# Shaping a nanobody against an ABM domain-containing protein

The chemical problem at this site is to cover exposed hydrophobic side chains while satisfying the arginines, threonines and backbone groups among them. The surface spans helices, strands and loops of an ABM domain-containing protein from Actinomycetes, and the binder is a 117-residue nanobody (VHH). All structures and binding effects here come from computation rather than measurement.

Target sequence: MSDQNDVTDAQQRATELWTTTQPGVPLFMNVTLTIQPERREEFLTVLREVLPAARAEPNCSYLHVGQSMTDPDVFVLSEGWHDLAEYRDVVLPKPYFQTYLKISESTYARPRIVVPLTSVEPM

Starting nanobody: QVQLQESGGGLVEAGGSLRLSCLGSGLFYSFYEVGWFRQAPGKEREFVASIVLLTGGTNYADSVKGRFTISRDNAKNTVYLQMSSLKPEDTAVYYCAGKDIYNDEVWGQGTQVTVSS

Predicted starting complex, target first:
């Protein structure tokens, strides 16, 4: 299976080049999740478990989560992380965060909507 | 759902130039990084260039440094690859790919670039 070997080599090189080279760049974002109605309680269970650990991360600046007042299956996370590269390369790969992401993603009714943001005020 | 569509490929003489475009539909701004990759017949897919959409930071494969320039126009949901000083070994199908902060990837269908000697 030469295709798998070729893909693995190219994929490894591409992965190395997808990484940002500017540490200390903050990440602000709003993430909208729409959850399958029959799996909403499963989603809320893992969300409530991940939040204290995620907020305790030294990289976490803020993390707030709300449920839509008009659609009980819609949730919006408002997130700030001090260092984008550390969030992506250190925080996201942690087992507790990956466990949350795997289960959470299985409950989505549609793909997450991520809006990355910059601050309009000085940090 | 985000979709990516490449354009601008074609036949060009060695030493010539082409500009590739990667147009995103849907939530293009959800991508953290967009890159160009290429695959020649019988070869493995290889990285060409990438740009971090939020910061504008760029990376290039050694084989294209000084000849190719990646750029973005976030208002148009478009990433460009300006290729100059083209060589026959640049002949390939060029793919655009986007990756969000969660490493979820979307790939375009590719555009053929053929450089004749």
């Amino acid at each position: 299976m030469s295709d798998q070997n070729d893909v693995t080599d190219a994929q490894q090189r591409a992965t190395e080049l997808w990484t940002t080279t500017q540490p200390g760049v903050p990440l602000f974002m709003n993430v909208t999740l729409t959850i399958q109605p029959e799996r909403r309680e499963e989603f809320l269970t893992v969300l409530r478990e991940v939040l204290p650990a995620a907020r305790a991360e030294p990289n976490c600046s803020y993390l707030h989560v709300g449920q839509s007042m008009t659609d009980p299956d819609v949730f919006v996370l408002s997130e700030g992380w001090h260092d984008l590269a550390e969030y992506r390369d250190v925080v996201l790969p942690k087992p507790y965060f990956q466990t949350y992401l795997k289960i959470s993603e299985s409950t989505y009714a549609r793909p997450r909507i991520v809006v990355p943001l910059t601050s309009v005020e000085p940090m | 759902q985000v979709q990516l569509q490449e354009s601008g490929g074609g036949l060009v003489e060695a030493g010539g130039s082409l500009r590739l475009s990667c147009l995103g539909s849907g939530l293009f701004y959800s991508f953290y990084e967009v890159g160009w990759f290429r695959q020649a017949p019988g070869k493995e897919r290889e990285f060409v260039a990438s740009i971090v959409l939020l910061t504008g930071g760029t990376n290039y494969a050694d084989s294209v440094k000084g000849r190719f320039t990646i750029s973005r126009d976030n208002a148009k949901n478009t990433v460009y690859l300006q290729m100059s000083s083209l060589k026959p070994e640049d002949t390939a199908v060029y793919y655009c790919a986007g990756k969000d902060i969660y490493n979820d990837e979307v790939w375009g269908q590719g555009t053929q670039v053929t450089v004749s000697s």

Residues are numbered sequentially along each chain, without an antibody numbering scheme. Every replacement is in the binder, and each variant is built from and compared with the best design so far.

## L27→M/Y29→F/T55→I/I101→V

In CDR1, L27 rests on target I113 and Y29 on target V115. CDR2's T55 grazes target Q22 and V25, while CDR3's I101 sits among target L27, M29, L84, Y87 and R88. The variant is far inferior by the score. It has no reliable pose, so the contacts cannot say which replacement is responsible.

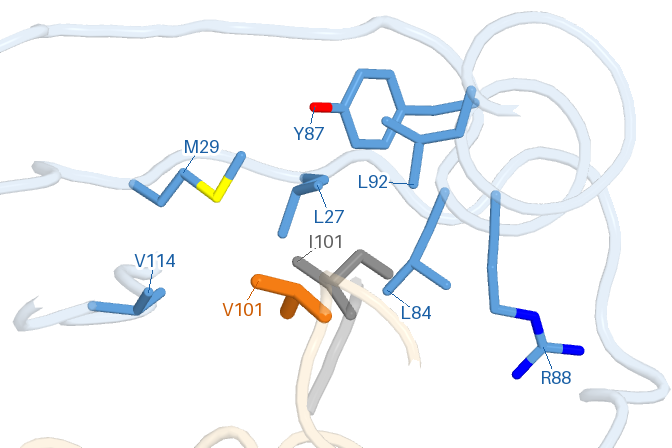
I101→V overlaid on the earlier pose, with the old side chain gray, the new one orange and target residues including L27, M29 and Y87 blue. Only one of the repeated predictions is pictured each time, with dashes for its possible hydrogen bonds; a bond that most other predictions lack is treated as absent in the text.

## Y32→P/I101→T

CDR1's Y32 lies against target L84 and R88, hydrogen-bonding to the arginine, and I101 occupies the neighboring, largely hydrophobic patch. Computed binding goes down sharply, and the placement becomes uncertain. Proline cannot supply tyrosine's hydrogen bond, and threonine brings a hydroxyl into greasy surroundings; either could contribute.

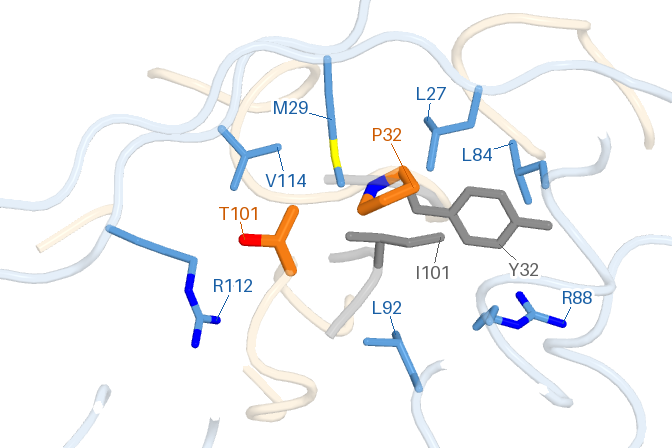
I101→T and Y32→P overlaid on the earlier pose, near target L27, L84 and R88.

## E33→T/I101→S

E33 in CDR1 leans on target W18, and I101 reaches target L27 and M29. The modelled interface deteriorates greatly, with no dependable pose. Both side chains become shorter, which may leave these hydrophobic surfaces poorly covered.

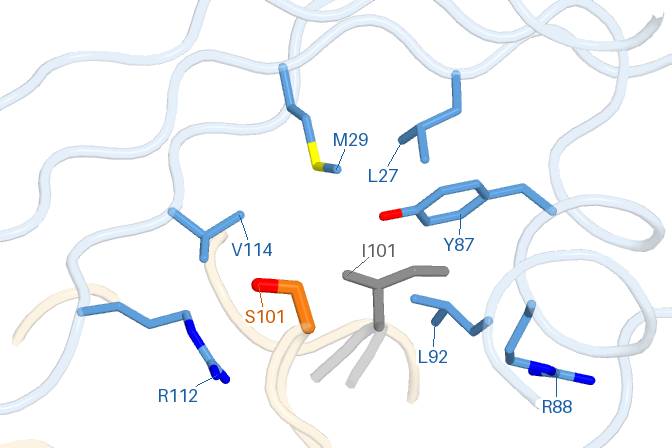
I101→S overlaid on the earlier pose, near target L27, M29 and Y87.

## G98→W/D104→Q

In CDR3, G98 brushes target W18 and D104 forms a salt bridge with target R112. Computed binding is essentially unchanged. Even tryptophan only skims W18, and glutamine finds no lasting partner, suggesting that this salt bridge is dispensable.

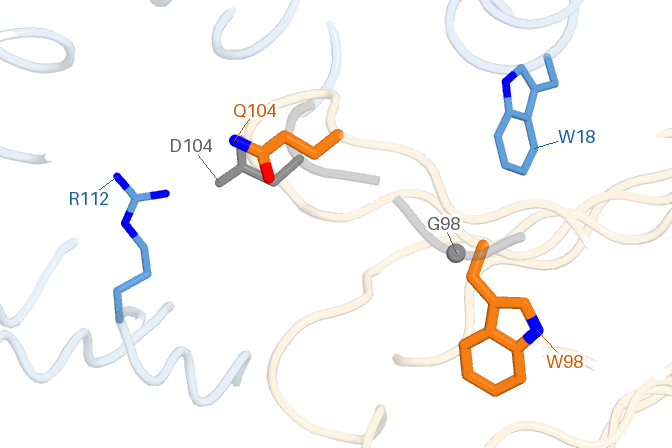
G98→W and D104→Q with target W18 and R112.

## S50→L/Y102→K

CDR2's S50 has no consistent partner, whereas CDR3's Y102 nestles among target L92, L101, R112 and V114. By the score the pair is much inferior, and the binder cannot be placed reliably. Lysine would trade a broad ring for a positive charge beside an arginine, though the leucine may also interfere.

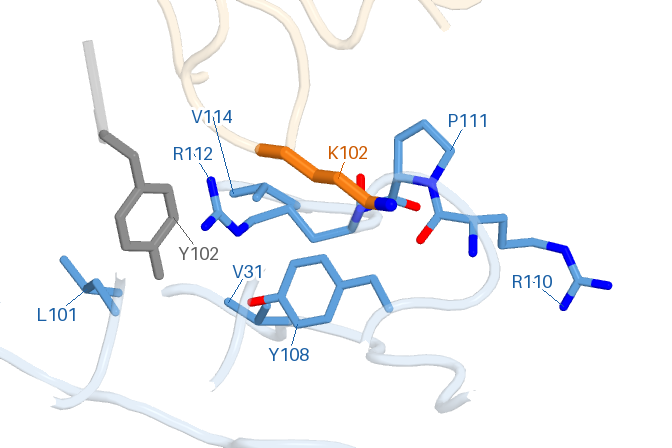
Y102→K overlaid on the earlier pose, near target L101, R112 and V114.

## L54→I/I101→V

L54 in CDR2 touches target T118, and I101 spans the patch from target L27 to R88. The modelled interface holds about level. I54 shifts to target P116, while V101 keeps target L27 and M29. A smaller hydrophobic residue thus seems acceptable at 101, which points to the other replacements, or their combination, in the first variant.

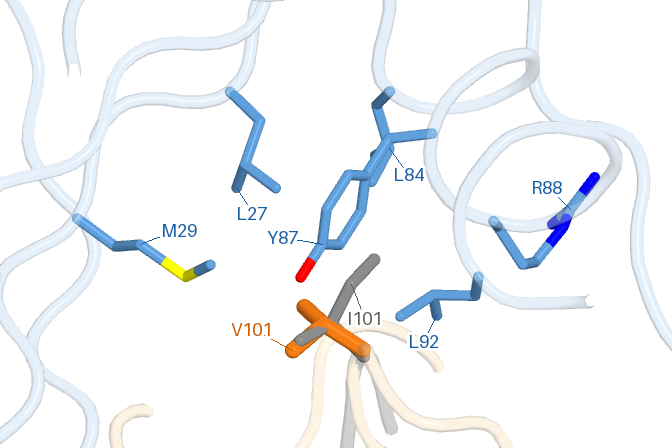
I101→V with target L27, M29, L84 and Y87.

## S30→A/I101→G

CDR1's S30 sits against target V114, and I101 covers its hydrophobic patch. Computed binding goes down, and the pose is doubtful. Losing the whole side chain at 101 is a plausible cause, but the serine hydroxyl disappears too.

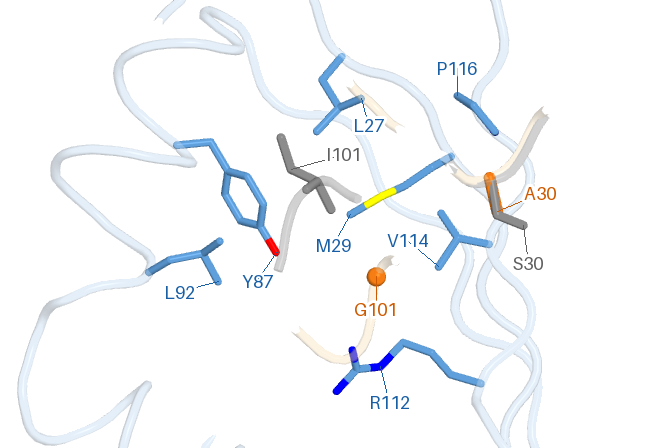
I101→G and S30→A overlaid on the earlier pose, near target L27, M29 and V114.

## L54→F/A97→G

L54 contacts target T118, and A97 in CDR3 contacts target W18. The score is about the same. F54 moves onto target P116, G97 hardly reaches W18, and binder I101 loses target M29. A gain from the ring might offset these losses, or all may be minor.

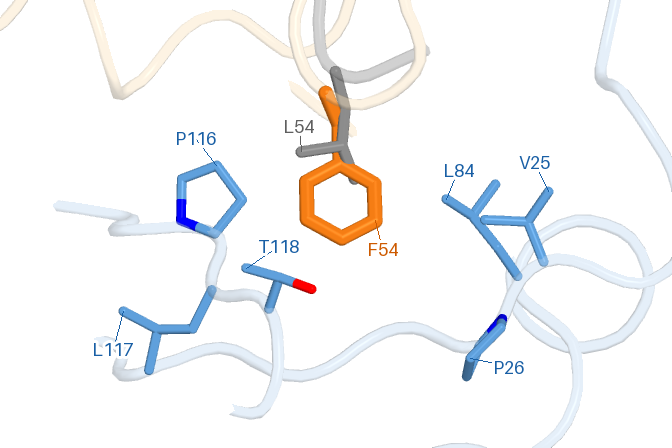
L54→F with target P116, L117 and T118.

## Y29→R/Y102→G

Y29 rests on target V115, and Y102 on the patch around target L92 and R112. The modelled interface deteriorates severely, leaving no trustworthy pose. Two aromatic contacts go at once, and glycine has no side chain to cover what Y102 covered.

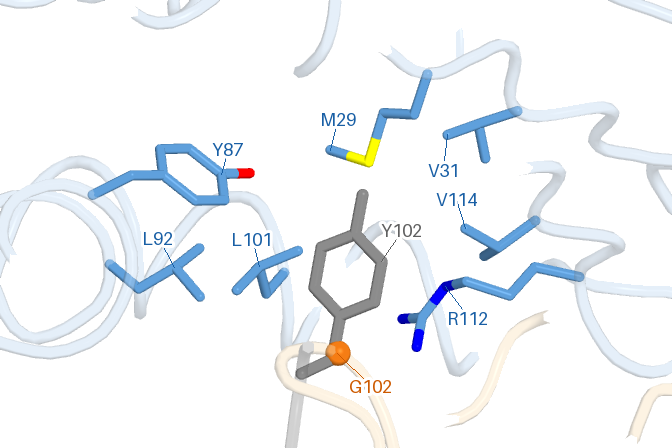
Y102→G overlaid on the earlier pose, near target L92, L101 and R112.

## Y29→G/Y102→H

The same tyrosines, beside target V115 and L92 respectively, now become glycine and histidine. This variant is far inferior by the score, and its placement is unresolved. Histidine's smaller, more polar ring may suit the leucines poorly, although glycine could also loosen CDR1.

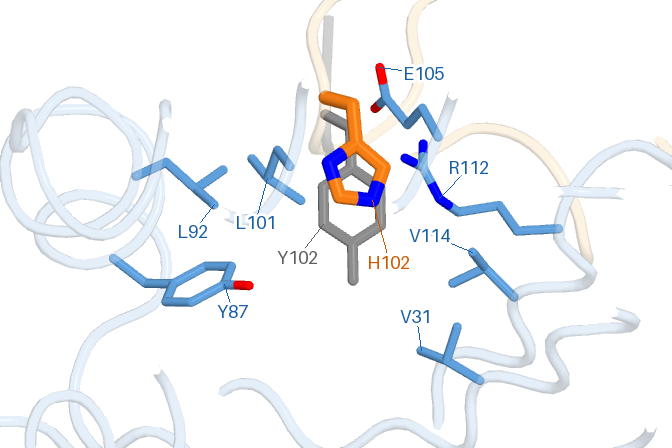
Y102→H overlaid on the earlier pose, near target L92, L101 and R112.

## Y32→K/A97→F

Y32 engages target L84 and R88, while A97 lies against target W18. Computed binding drops steeply, with no credible pose. Lysine could repel R88, and phenylalanine could crowd a space that suits alanine.

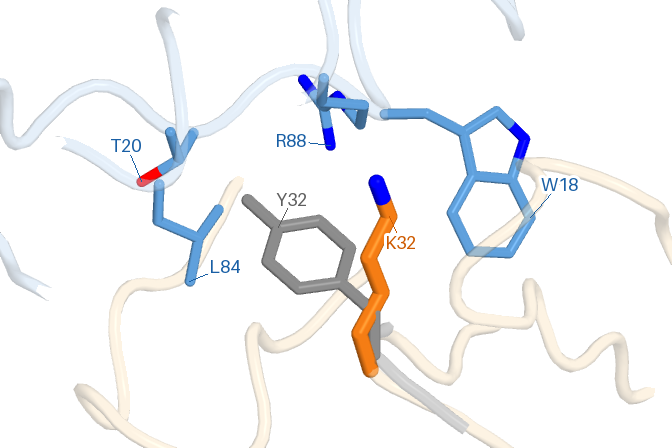
Y32→K overlaid on the earlier pose, near target L84 and R88.

## L54→W/E105→L

L54 touches target T118, and the binder's E105, in CDR3, has no regular partner. The modelled interface improves, and both replacements are carried forward. W54 spreads over target L27, M29, V114 and P116, while L105 meets target T15 and W18. Binder E44 and D100 gain salt bridges to target R13 and R112 respectively, and binder N103 hydrogen-bonds to target R88.

Binder I101 gives up target M29 and L84. Broader hydrophobic coverage probably helps, since tryptophan reaches strand residues that isoleucine and phenylalanine miss, but neither replacement is tested alone.

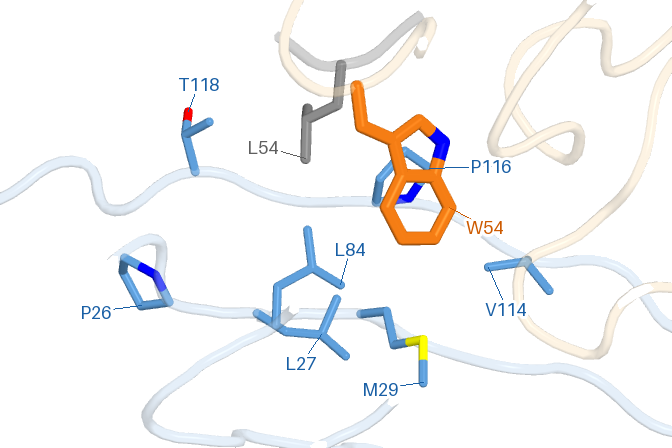
L54→W with target L27, M29, V114 and P116.

## S30→N/F31→L/I101→V/N103→G

S30 now hydrogen-bonds to the backbone of target V114, and its neighbor F31 has no lasting contact. I101 touches target L27, Y87 and R88, and N103 hydrogen-bonds to that arginine. Computed binding goes up, so all four replacements join the best design so far.

N30 hydrogen-bonds to the backbone of both target R112 and V114, V101 keeps Y87 and R88, and L31 and G103 stay clear of the target. Binder Y32 and S50 gain hydrogen bonds to target R88 and T20 respectively, while binder D104 loses its salt bridge. Asparagine's amide can both donate and accept, which may suit an exposed strand edge, though its share of the gain is unknown.

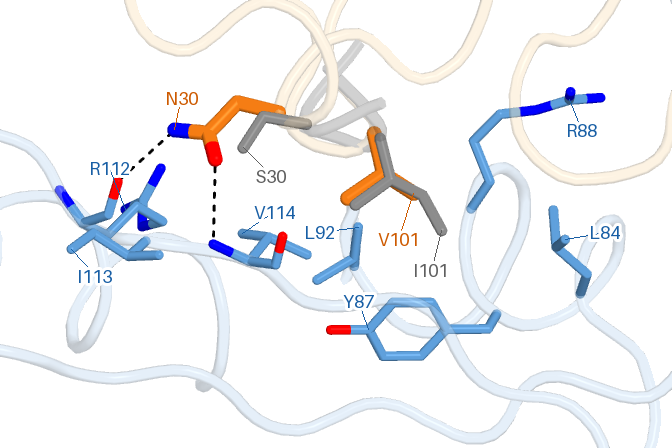
I101→V and S30→N with target Y87, R88, R112 and V114.

## S50→P/V52→S

In CDR2, S50 hydrogen-bonds to target T20 and V52 grazes target Q22. The pair is superior by the score and is retained. P50 fits against target W18, T19 and T20, while S52 only brushes T20. Binder E33 gains a hydrogen bond to the T20 backbone and binder Q1 reaches target P111, although binder Y32 and T55 lose hydrogen bonds. The compact proline and smaller serine may together let this target loop settle closer.

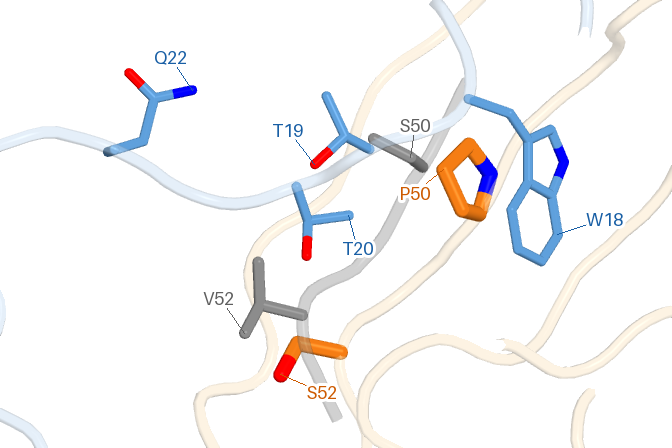
S50→P and V52→S with target W18, T19, T20 and Q22.

## K99→Y/D100→M

CDR3's K99 lies along target W18 and hydrogen-bonds to its backbone, despite the like charge of target R88 nearby. D100 forms a salt bridge with target R112 and a backbone hydrogen bond to R88. The modelled interface deteriorates greatly. Y99 touches only R88, M100 has no stable partner, and binder E33 loses its salt bridge to R88. The lost polar links apparently outweigh any relief from repulsion.

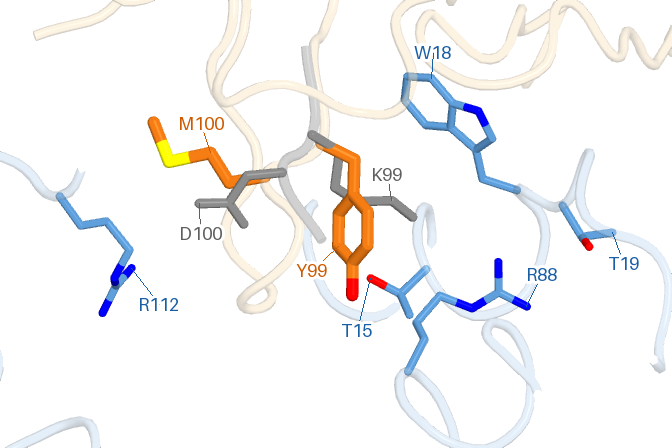
K99→Y and D100→M with target W18, R88 and R112.

## G57→S/D104→A

G57 in CDR2 skims target T20, and D104 sits near the like-charged target E105. Computed binding stays about level, and the pair is not kept. S57 contacts T20 and hydrogen-bonds to target Q22, while A104 touches nothing consistently. The contacts do not explain why these seemingly helpful changes bring no gain.

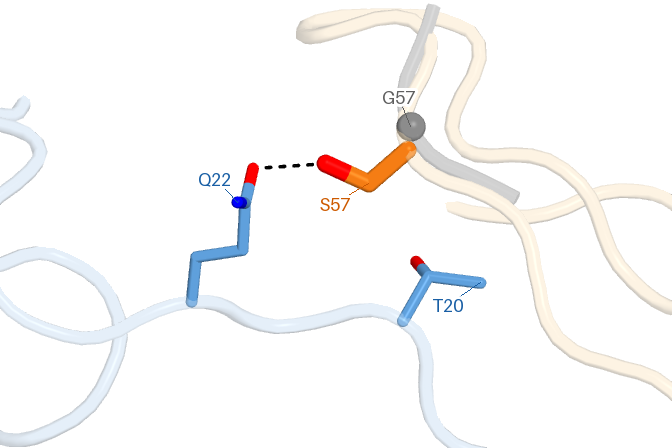
G57→S with target T20 and Q22.

## Y29→F/S52→R/G98→S/Y102→M

Y29 now only grazes target V114 and P116, S52 target T20, and G98 target W18. Y102 rests on target L92 and R112. The variant is much inferior by the score, with no reliable placement. Every replacement of Y102 has accompanied a large loss, suggesting that its ring matters, but arginine at 52 could also crowd the target loop.

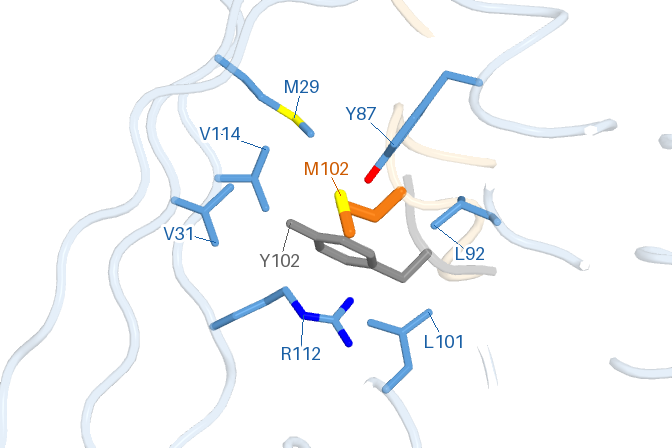
Y102→M overlaid on the earlier pose, near target L92, L101 and R112.

## L27→W/N30→W

Binder L27 touches target I113, and N30 hydrogen-bonds to the backbone of target R112 and V114. Computed binding falls sharply. W27 keeps I113, and W30 lies on R112 and I113 without those hydrogen bonds. Binder Q1 and F47 also lose target P111 and W18 respectively. Bulk seems a poor substitute for backbone pairing here.

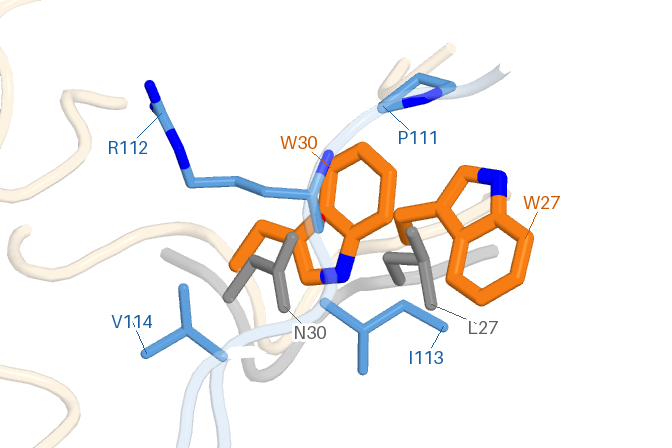
N30→W and L27→W with target R112, I113 and V114.

## Y29→S/G57→S

Y29 lightly touches target V114 and P116, and G57 brushes target T20. The modelled interface is neither better nor worse, and the pair is not adopted. S29 still skims V114, S57 rests on T20, and binder L27 shifts from target I113 to P111. The ring at 29 appears unnecessary by this stage.

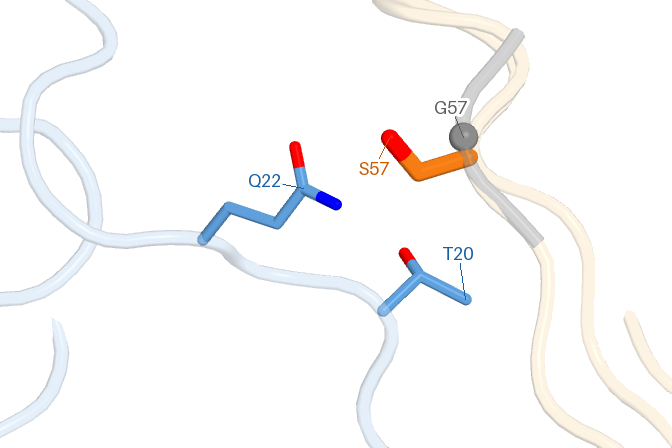
G57→S with target T20 and Q22.

## What the predictions favor at this site

The best design overall carries S30→N/F31→L/S50→P/V52→S/L54→W/I101→V/N103→G/E105→L. It is far superior to the start by the score, and its interface is predicted with confidence.

Final nanobody: QVQLQESGGGLVEAGGSLRLSCLGSGLFYNLYEVGWFRQAPGKEREFVAPISLWTGGTNYADSVKGRFTISRDNAKNTVYLQMSSLKPEDTAVYYCAGKDVYGDLVWGQGTQVTVSS

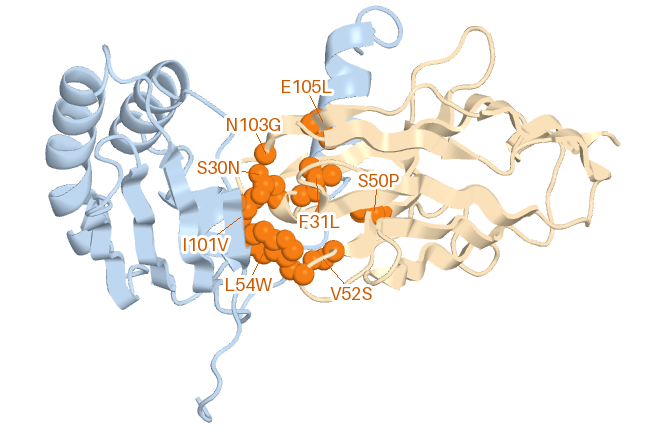
The whole final complex, with the target pale blue, the binder pale orange and side chains that differ from the start as orange spheres.

The predictions favor enclosing target W18 with binder F37, F47, P50 and a small residue at 97, with leucine at 105 on nearby target T15. They favor a large aromatic at 54 over target L27, V114 and P116, isoleucine or valine at 101 against target Y87, and tyrosines at 32 and 102 against target L84 and L92 respectively.

The favored polar partners are asparagine at 30 for the target's strand backbone, glutamate at 33 for target T19, T20 and R88, lysine at 99 for the target W18 backbone, and aspartate at 100 for target R112. Positions 57 and 104 look tolerant.

Because replacements always come in groups, individual effects remain inferences. With that limit, the predictions argue against polar residues or glycine at 101, losing either tyrosine, bulky rings at 27 and 30, and exchanging the charged pair at 99 and 100 for hydrophobic side chains.